Minibinder design against a Microbacterium LysM domain-containing protein

The binder covered a broad surface of a LysM domain-containing protein from Microbacterium. This surface ran from a hydrophobic patch beside the N-terminal strands, across a polar stretch near the C-terminus, to a loop rich in aromatic residues. The binder, 64 residues long, laid its long first helix across it, with a loop, a second helix and a tail completing the interface. All structures and binding effects here were computed, and none was measured.

Target sequence: MSQVIGDDGGLYWERHGTLRDLGAREFARGEVTVDEDGAPVTYTVEPGDVEAVVAERLCAYPNLGSMNHRRDIHPGQVLWLTPDPETPWIPYDSPWDAPGGFAQIPYQQAIEAAGAAVDAGDVDTVRAMWNGTLKGMFATQETIDAVQKVVDSGDLDALRQLFS

Starting design: DKEQERLYLLWRQHKHPIREALTEYSKEHGGIITKEQMKEFLKREFKERFGIEAKDIDVSKYNF

Structure prediction before any mutation:
Amino acid sequence: MSQVIGDDGGLYWERHGTLRDLGAREFARGEVTVDEDGAPVTYTVEPGDVEAVVAERLCAYPNLGSMNHRRDIHPGQVLWLTPDPETPWIPYDSPWDAPGGFAQIPYQQAIEAAGAAVDAGDVDTVRAMWNGTLKGMFATQETIDAVQKVVDSGDLDALRQLFS
Amino acid sequence: DKEQERLYLLWRQHKHPIREALTEYSKEHGGIITKEQMKEFLKREFKERFGIEAKDIDVSKYNF
Repeated sequence: MSQVIGDDGGLYWERHGTLRDLGAREFARGEVTVDEDGAPVTYTVEPGDVEAVVAERLCAYPNLGSMNHRRDIHPGQVLWLTPDPETPWIPYDSPWDAPGGFAQIPYQQAIEAAGAAVDAGDVDTVRAMWNGTLKGMFATQETIDAVQKVVDSGDLDALRQLFS
Repeated sequence: DKEQERLYLLWRQHKHPIREALTEYSKEHGGIITKEQMKEFLKREFKERFGIEAKDIDVSKYNF
């Protein structure tokens, strides 16, 4: 199991094993890229792939979807087998002090809907969902401002991290 | 605090499975979650999933 902090990641690595490609099999037929030393780096999802089988094939972290800021994997997605060093983590606070308390279920539903818009590349819908629903769920202006900056940028990779 | 950073990173890398369990916990507690209930939930999840006995969890920076 690999764990990282920020884009430097290597200072706090925790690994259960070494990444290895054990070969294509039913439910894990995607293409693997390797680095200069032959170690697996990315996996491209094929139709019919199952996340757990992909992880087993590559001796990889079992939550490949979450590590790539995705609830589910889908054909055509390129999954990093370790956290992508070029895409830093974006910290922000959850709406713990929202008026009336943290209504987790409506918040999660809104996050997942925004995530679907990100998957579709639909920045206009993401912005509408943020301004119309999600923004009001946050208690601190510092967090609102930080998220607003990313929403205004239209950066789909950053939005994927926020709304996953 | 290095321990809080490690707990946060475990959360980030396991967010979706843990969040599915959180939805069930939220239903059992009326749909509104306090910080203390979230700490209780995460302490349980970290113990069950990772064997970690967290005495306190700084949930203020968790993005659910």

Each candidate was made from the best design so far and compared with it.

1. Binding with P17E/E20R/N63P was predicted to worsen sharply. The binder's Glu20 had formed a salt bridge with target Arg71, its Asn63 had rested on target Tyr92, and its Pro17 had only grazed the surface. The candidate had no reliable bound structure, so the loss could not be traced to any one replacement.

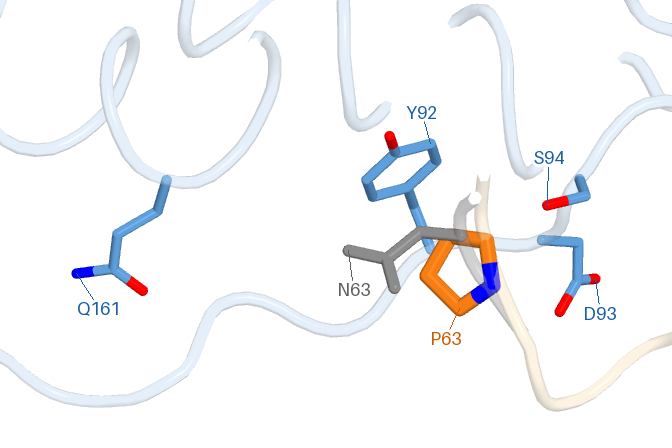
N63P laid onto the earlier design's pose near target Tyr92, Asp93, Ser94 and Gln161, with the old side chain gray, the new one orange and target residues blue. Only one of the repeated predictions is pictured each time, with dashes for its possible hydrogen bonds; the description keeps to bonds found in a majority of the models.

2. According to the model, N63P alone likely diminished binding. Proline in the binder's tail packed against target Tyr92 just as asparagine had. Farther away, binder Arg19 lost its salt bridge to target Glu112, but the local contacts did not explain the decline.

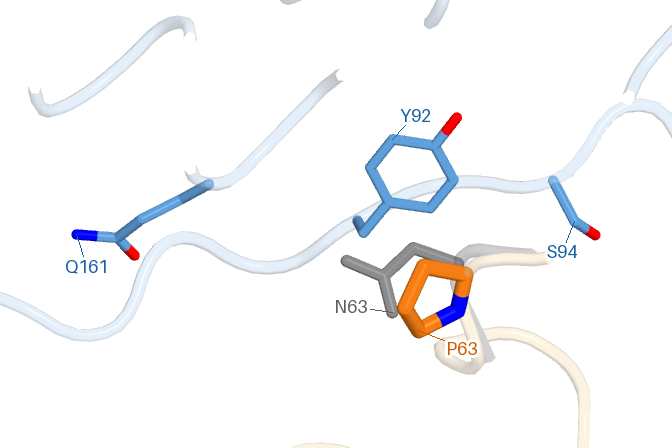
N63P with target Tyr92, Ser94 and Gln161.

3. For Q13N/I32V/I33A, predicted affinity fell. In the first helix, the shorter Asn13 kept contact with target Tyr61 and touched Trp13, but gave up Gln13's contacts with target Ser2 and Gln3. The binder's loop lost its packing on target Gly101 to Ala103 and its backbone hydrogen bond to Phe102. The smaller side chains may have left that loop poorly seated.

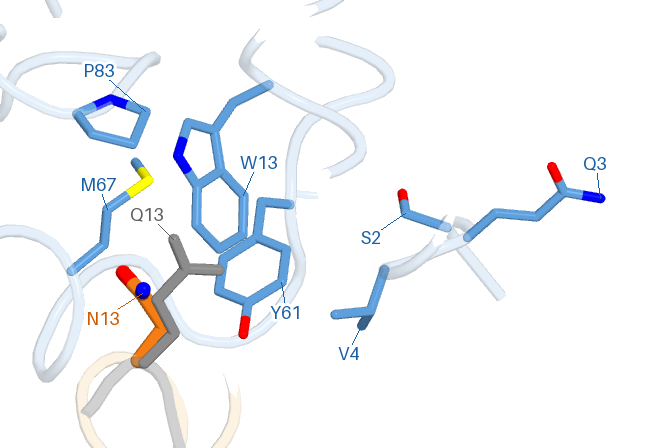
Q13N with target Ser2, Gln3, Val4, Trp13 and Tyr61.

4. Q13F was expected to have no real effect on affinity. The binder's glutamine had hydrogen-bonded to target Tyr61 and the Ser2 backbone, whereas phenylalanine settled among target Val4, Tyr61, Met67, Pro83 and Trp89. The added hydrophobic packing perhaps just offset the lost polar contacts. The starting design stayed in place.

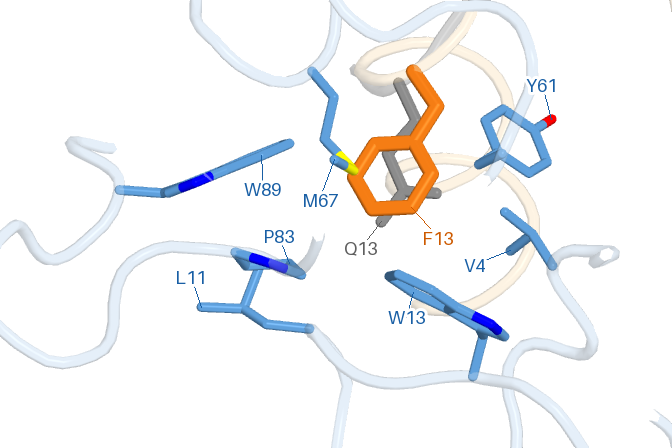
Q13F with target Val4, Tyr61, Met67, Pro83 and Trp89.

5. The L9M/L22K/F64Y variant was predicted to associate less readily. Binder residue 9 shifted from target Val4 to Leu11 and Tyr12, and Lys22 added a hydrogen bond to target Gln104. At the binder's C-terminus, Tyr64 still packed on target Trp96 but lost Phe64's contact with Phe102 and its backbone hydrogen bonds to Ser94 and Tyr107. A displaced tail was one possible cause.

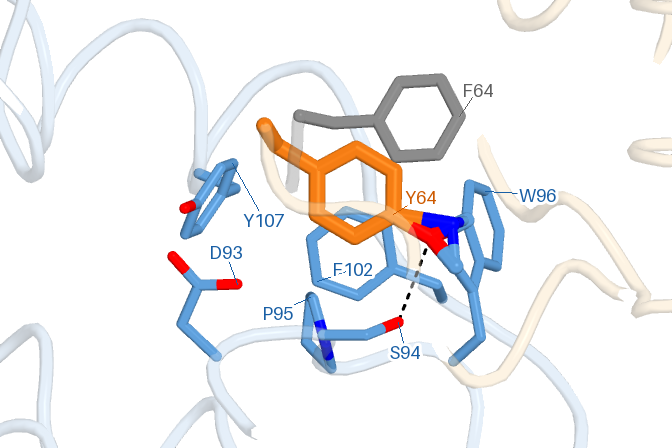
F64Y with target Ser94, Pro95, Trp96, Phe102 and Tyr107.

6. Binding with N63D was computed to worsen. Aspartate is nearly the same shape as the binder asparagine that had packed on target Tyr92, but it carries a negative charge, which may have been unwelcome near target Asp93. The model could not place this candidate with confidence, so that remained a guess.

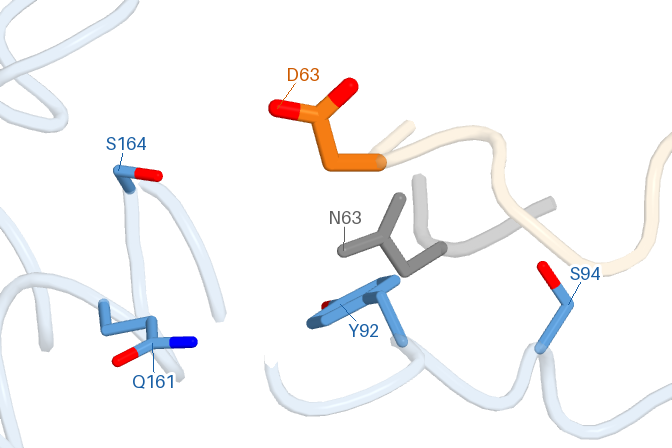
N63D with target Tyr92, Ser94, Gln161 and Ser164.

7. By the model's estimate, I33L likely left binding unchanged. Leucine kept the binder loop's backbone hydrogen bond to target Phe102, a contact that needs no particular side chain. Binder Met38 gained packing on the same phenylalanine, while some polar contacts elsewhere disappeared. The replacement was not kept.

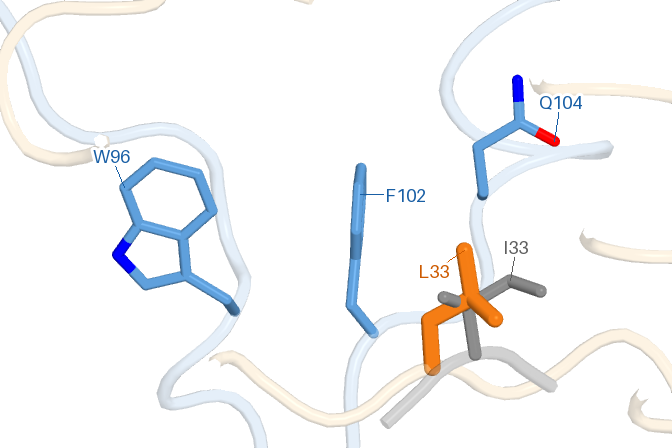
I33L with target Trp96, Phe102 and Gln104.

8. For L9F/Q13A/I33L, predicted affinity stayed level. Binder Ala13 retained only packing on target Tyr61, while Phe9 reached beyond target Val4 to Tyr61 and Pro83. Leu33 preserved the backbone bond to target Phe102. The new ring seemed to cover part of the hydrophobic patch from one helical turn away, possibly compensating for the small alanine.

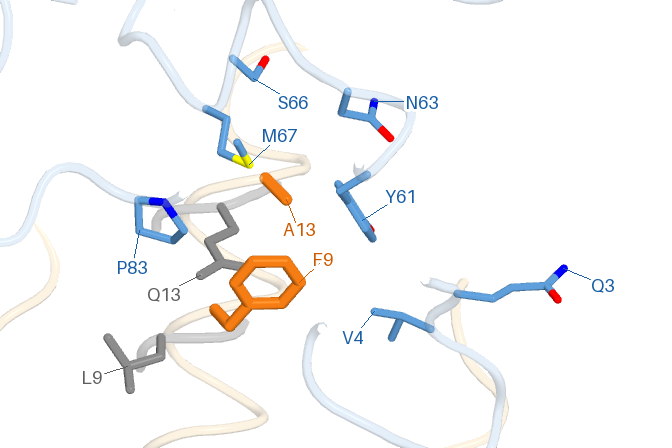
Q13A and L9F with target Val4, Tyr61, Met67 and Pro83.

9. The expected effect of K15A/H16S/S60D on affinity was strongly detrimental. Binder His16 had sat among target Ser66, Arg70, Arg71 and the C-terminal Ser164, hydrogen-bonding to both serines. Binder Lys15 had also bonded to Ser164, whereas Ser60 had hardly engaged the target. No trustworthy complex emerged, plausibly because the shorter side chains stripped this polar center.

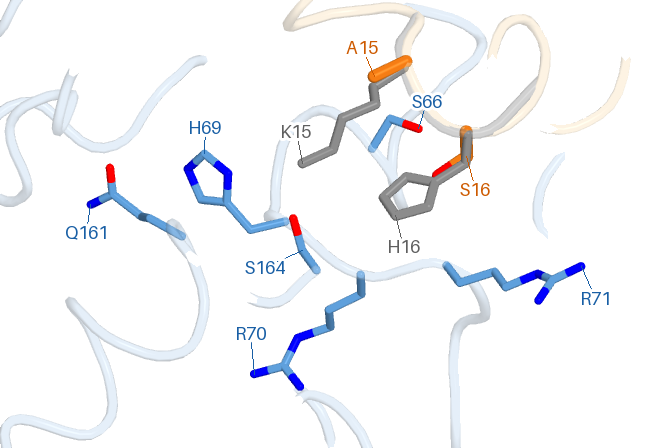
H16S and K15A laid onto the earlier design's pose near target Ser66, Arg70, Arg71 and Ser164.

10. The L9Q/L22Y/K35M variant was predicted to associate far less readily. The original binder residues had packed on target Val4, Gln104 and Trp96, respectively. A polar glutamine on the hydrophobic patch or a bulky tyrosine against Gln104 could each have been costly, but without a dependable structure the effects could not be separated.

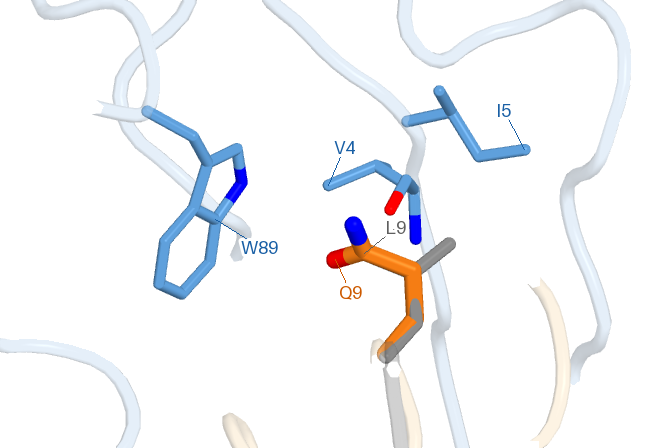
L9Q laid onto the earlier design's pose near target Val4, Ile5 and Trp89.

11. Binding with E3L/H16D/I33L was predicted to worsen greatly, and the binder found no convincing position. Its Glu3 had made no lasting target contact, and I33L alone had been neutral, so suspicion fell on H16D. Despite the nearby target arginines, aspartate would lack the histidine ring's packing and would put negative charge near the target's terminal carboxylate.

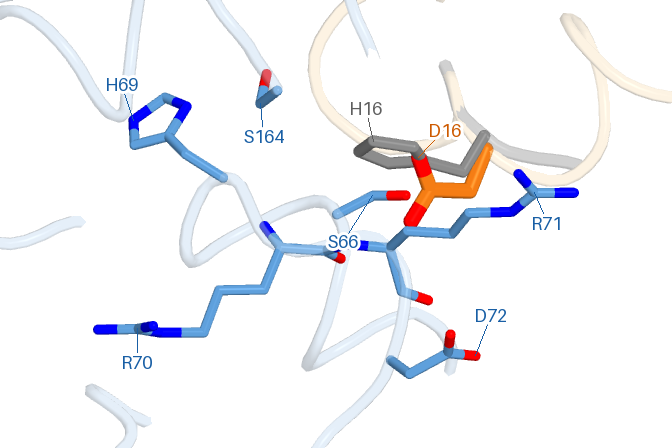
H16D laid onto the earlier design's pose near target Ser66, Arg70, Arg71 and Ser164.

12. The model indicated that Q13F/I33L/M38L likely enhanced binding. Binder Phe13 packed on target Val4, Tyr61, Pro83 and Trp89, and Leu33 kept the backbone bond to target Phe102. In the second helix, Leu38 touched both target Trp96 and Phe102, where methionine had touched only Trp96. Q13F and I33L had each been neutral alone, so the gain could have come from M38L or from the combination. This became the best design so far.

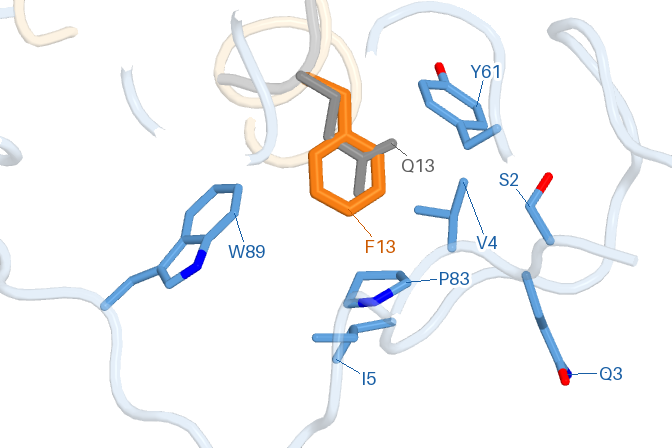
Q13F with target Val4, Tyr61, Pro83 and Trp89.

13. For R12A/F13M/L22Y, predicted affinity fell steeply, and the bound arrangement was uncertain. The candidate removed binder Arg12 and the Phe13 ring, both of which had leaned on target Trp89. It also repeated the tyrosine facing target Gln104. L22Y had now accompanied two large losses, though never on its own.

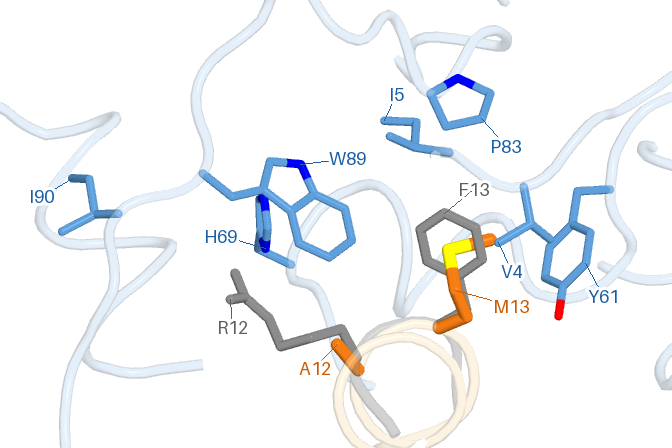
F13M and R12A laid onto the earlier design's pose near target Val4, Tyr61, Pro83 and Trp89.

14. F13P/H16P/L22F was expected to be highly detrimental to affinity. It removed the binder's rings from both the hydrophobic patch and the site at target Ser66, and again put an aromatic residue opposite target Gln104. Proline cannot donate a backbone hydrogen bond, so the pair probably also distorted the first helix. No credible complex was available to confirm this.

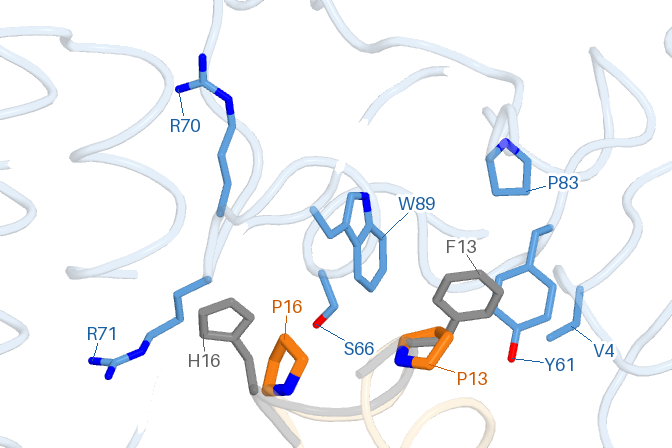
F13P and H16P laid onto the earlier design's pose near target Tyr61, Ser66, Arg71 and Trp89.

15. The N63P variant, now built on Q13F/I33L/M38L, was predicted to associate more readily, and it was carried forward. Proline gave up the asparagine's hydrogen bond to target Tyr92 but kept the packing, and binder Arg12 gained contact with the same ring. The same replacement had been unfavorable in candidate 2, so its value apparently depended on the surrounding design. The contacts did not clearly explain the reversal.

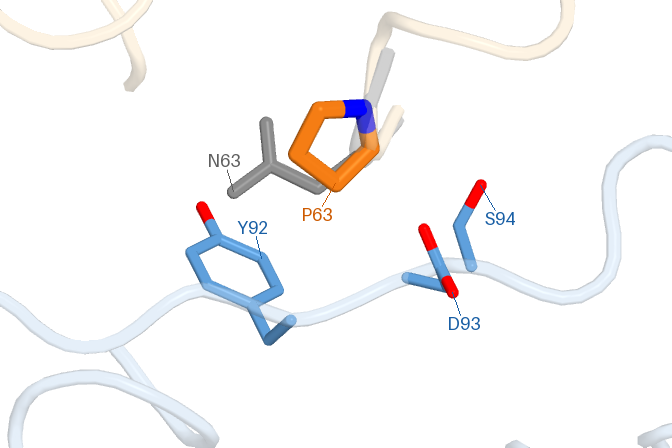
N63P with target Tyr92, Asp93 and Ser94.

16. Binding with Q4N/E20R/S60N was predicted to improve, and all three replacements were kept. Binder Arg20 traded glutamate's salt bridge with target Arg71 for one with Asp72. It also packed along Arg71 and hydrogen-bonded to its backbone, which may have outweighed the repulsion between like charges. Neither new asparagine made a steady target contact, and binder residue 60 lost its packing on target Trp96. E20R was thus the likeliest contributor, although it was not tested alone and had been part of candidate 1's large loss.

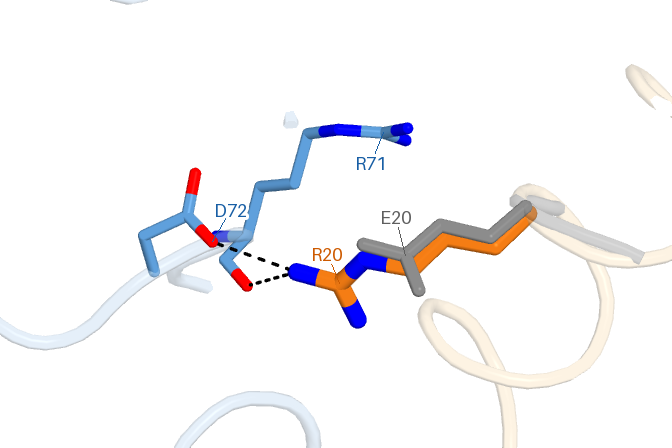
E20R with target Arg71 and Asp72.

17. According to the model, H14N/R19K/F64L likely diminished binding severely. Binder Asn14 hydrogen-bonded to target Tyr61 and Asn63 but lost the histidine's packing on Tyr61. Lys19 and Leu64, at positions that had been only loosely engaged, gained contacts with target Ser164 and with Ser94 and Trp96, respectively. Meanwhile, binder Arg12 let go of target Ile90 and Tyr92, and Phe13 lost target Trp89. A shift of the first helix may have cost more than the new contacts supplied.

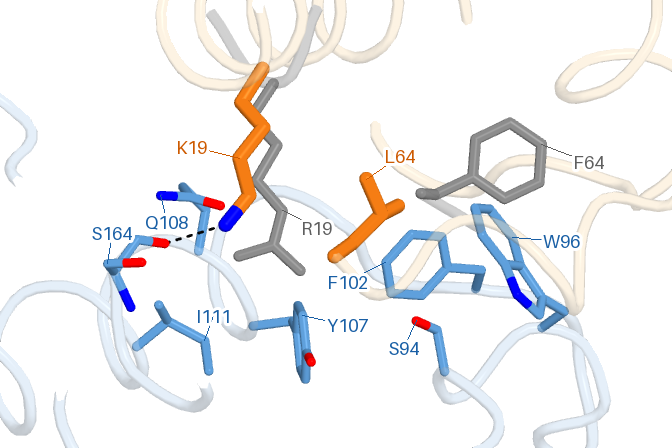
R19K and F64L with target Ser94, Trp96, Gln108 and Ser164.

18. For F13M, predicted affinity stayed level, and the binder kept Phe13. Methionine retained target Tyr61, Met67 and Trp89, exchanging Val4 and Pro83 for Trp13. The patch apparently accepted a flexible hydrophobic side chain as readily as a ring, which suggested that F13M alone had not caused the loss in candidate 13.

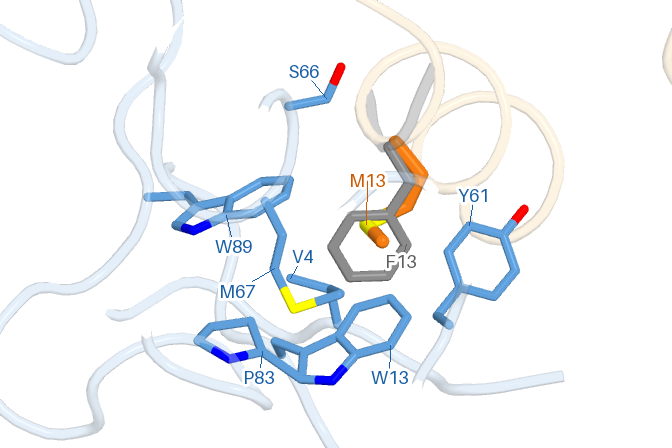
F13M with target Val4, Trp13, Tyr61, Met67 and Trp89.

The best design overall was candidate 16, which carried Q4N/Q13F/E20R/I33L/M38L/S60N/N63P. It was predicted to bind far better than the starting design, with a confidently modelled interface.

Final design: DKENERLYLLWRFHKHPIRRALTEYSKEHGGILTKEQLKEFLKREFKERFGIEAKDIDVNKYPF

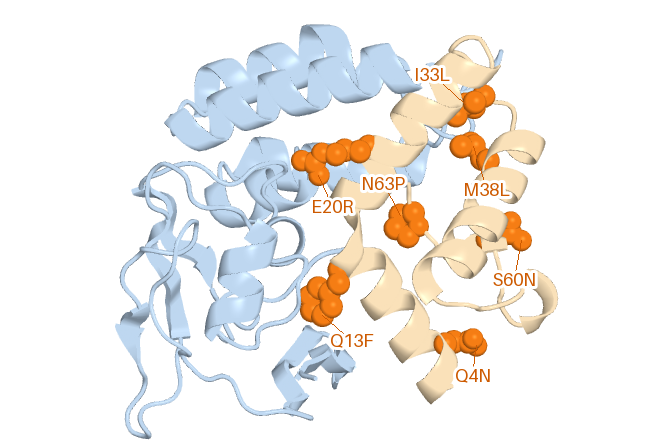
The whole final complex, with the target pale blue, the binder pale orange and the side chains that differ from the start as orange spheres.

Taken together, the predictions favored a binder with hydrophobic contacts on either side of a polar center. On one side, binder Leu9 and a phenylalanine or methionine at 13 covered the patch around target Val4, Tyr61, Met67 and Trp89, supported by Arg12 and His14. In the center, the favored arrangement kept binder Lys15 and His16 against target Ser66 and Ser164, with the long, positive Arg20 reaching target Asp72. On the other side, it placed binder Leu22 on target Gln104, Ile32 and the residue 33 backbone along target Gly101 to Ala103, and Leu38 against target Trp96 and Phe102. Proline at binder position 63, on target Tyr92, helped only in the later background.

The predictions argued against aspartate at binder position 63. Less directly, because these changes came in groups, they disfavored replacing binder His16 or Phe64, shrinking residues 32 and 33, putting an aromatic ring at 22 and adding prolines at 13 and 16.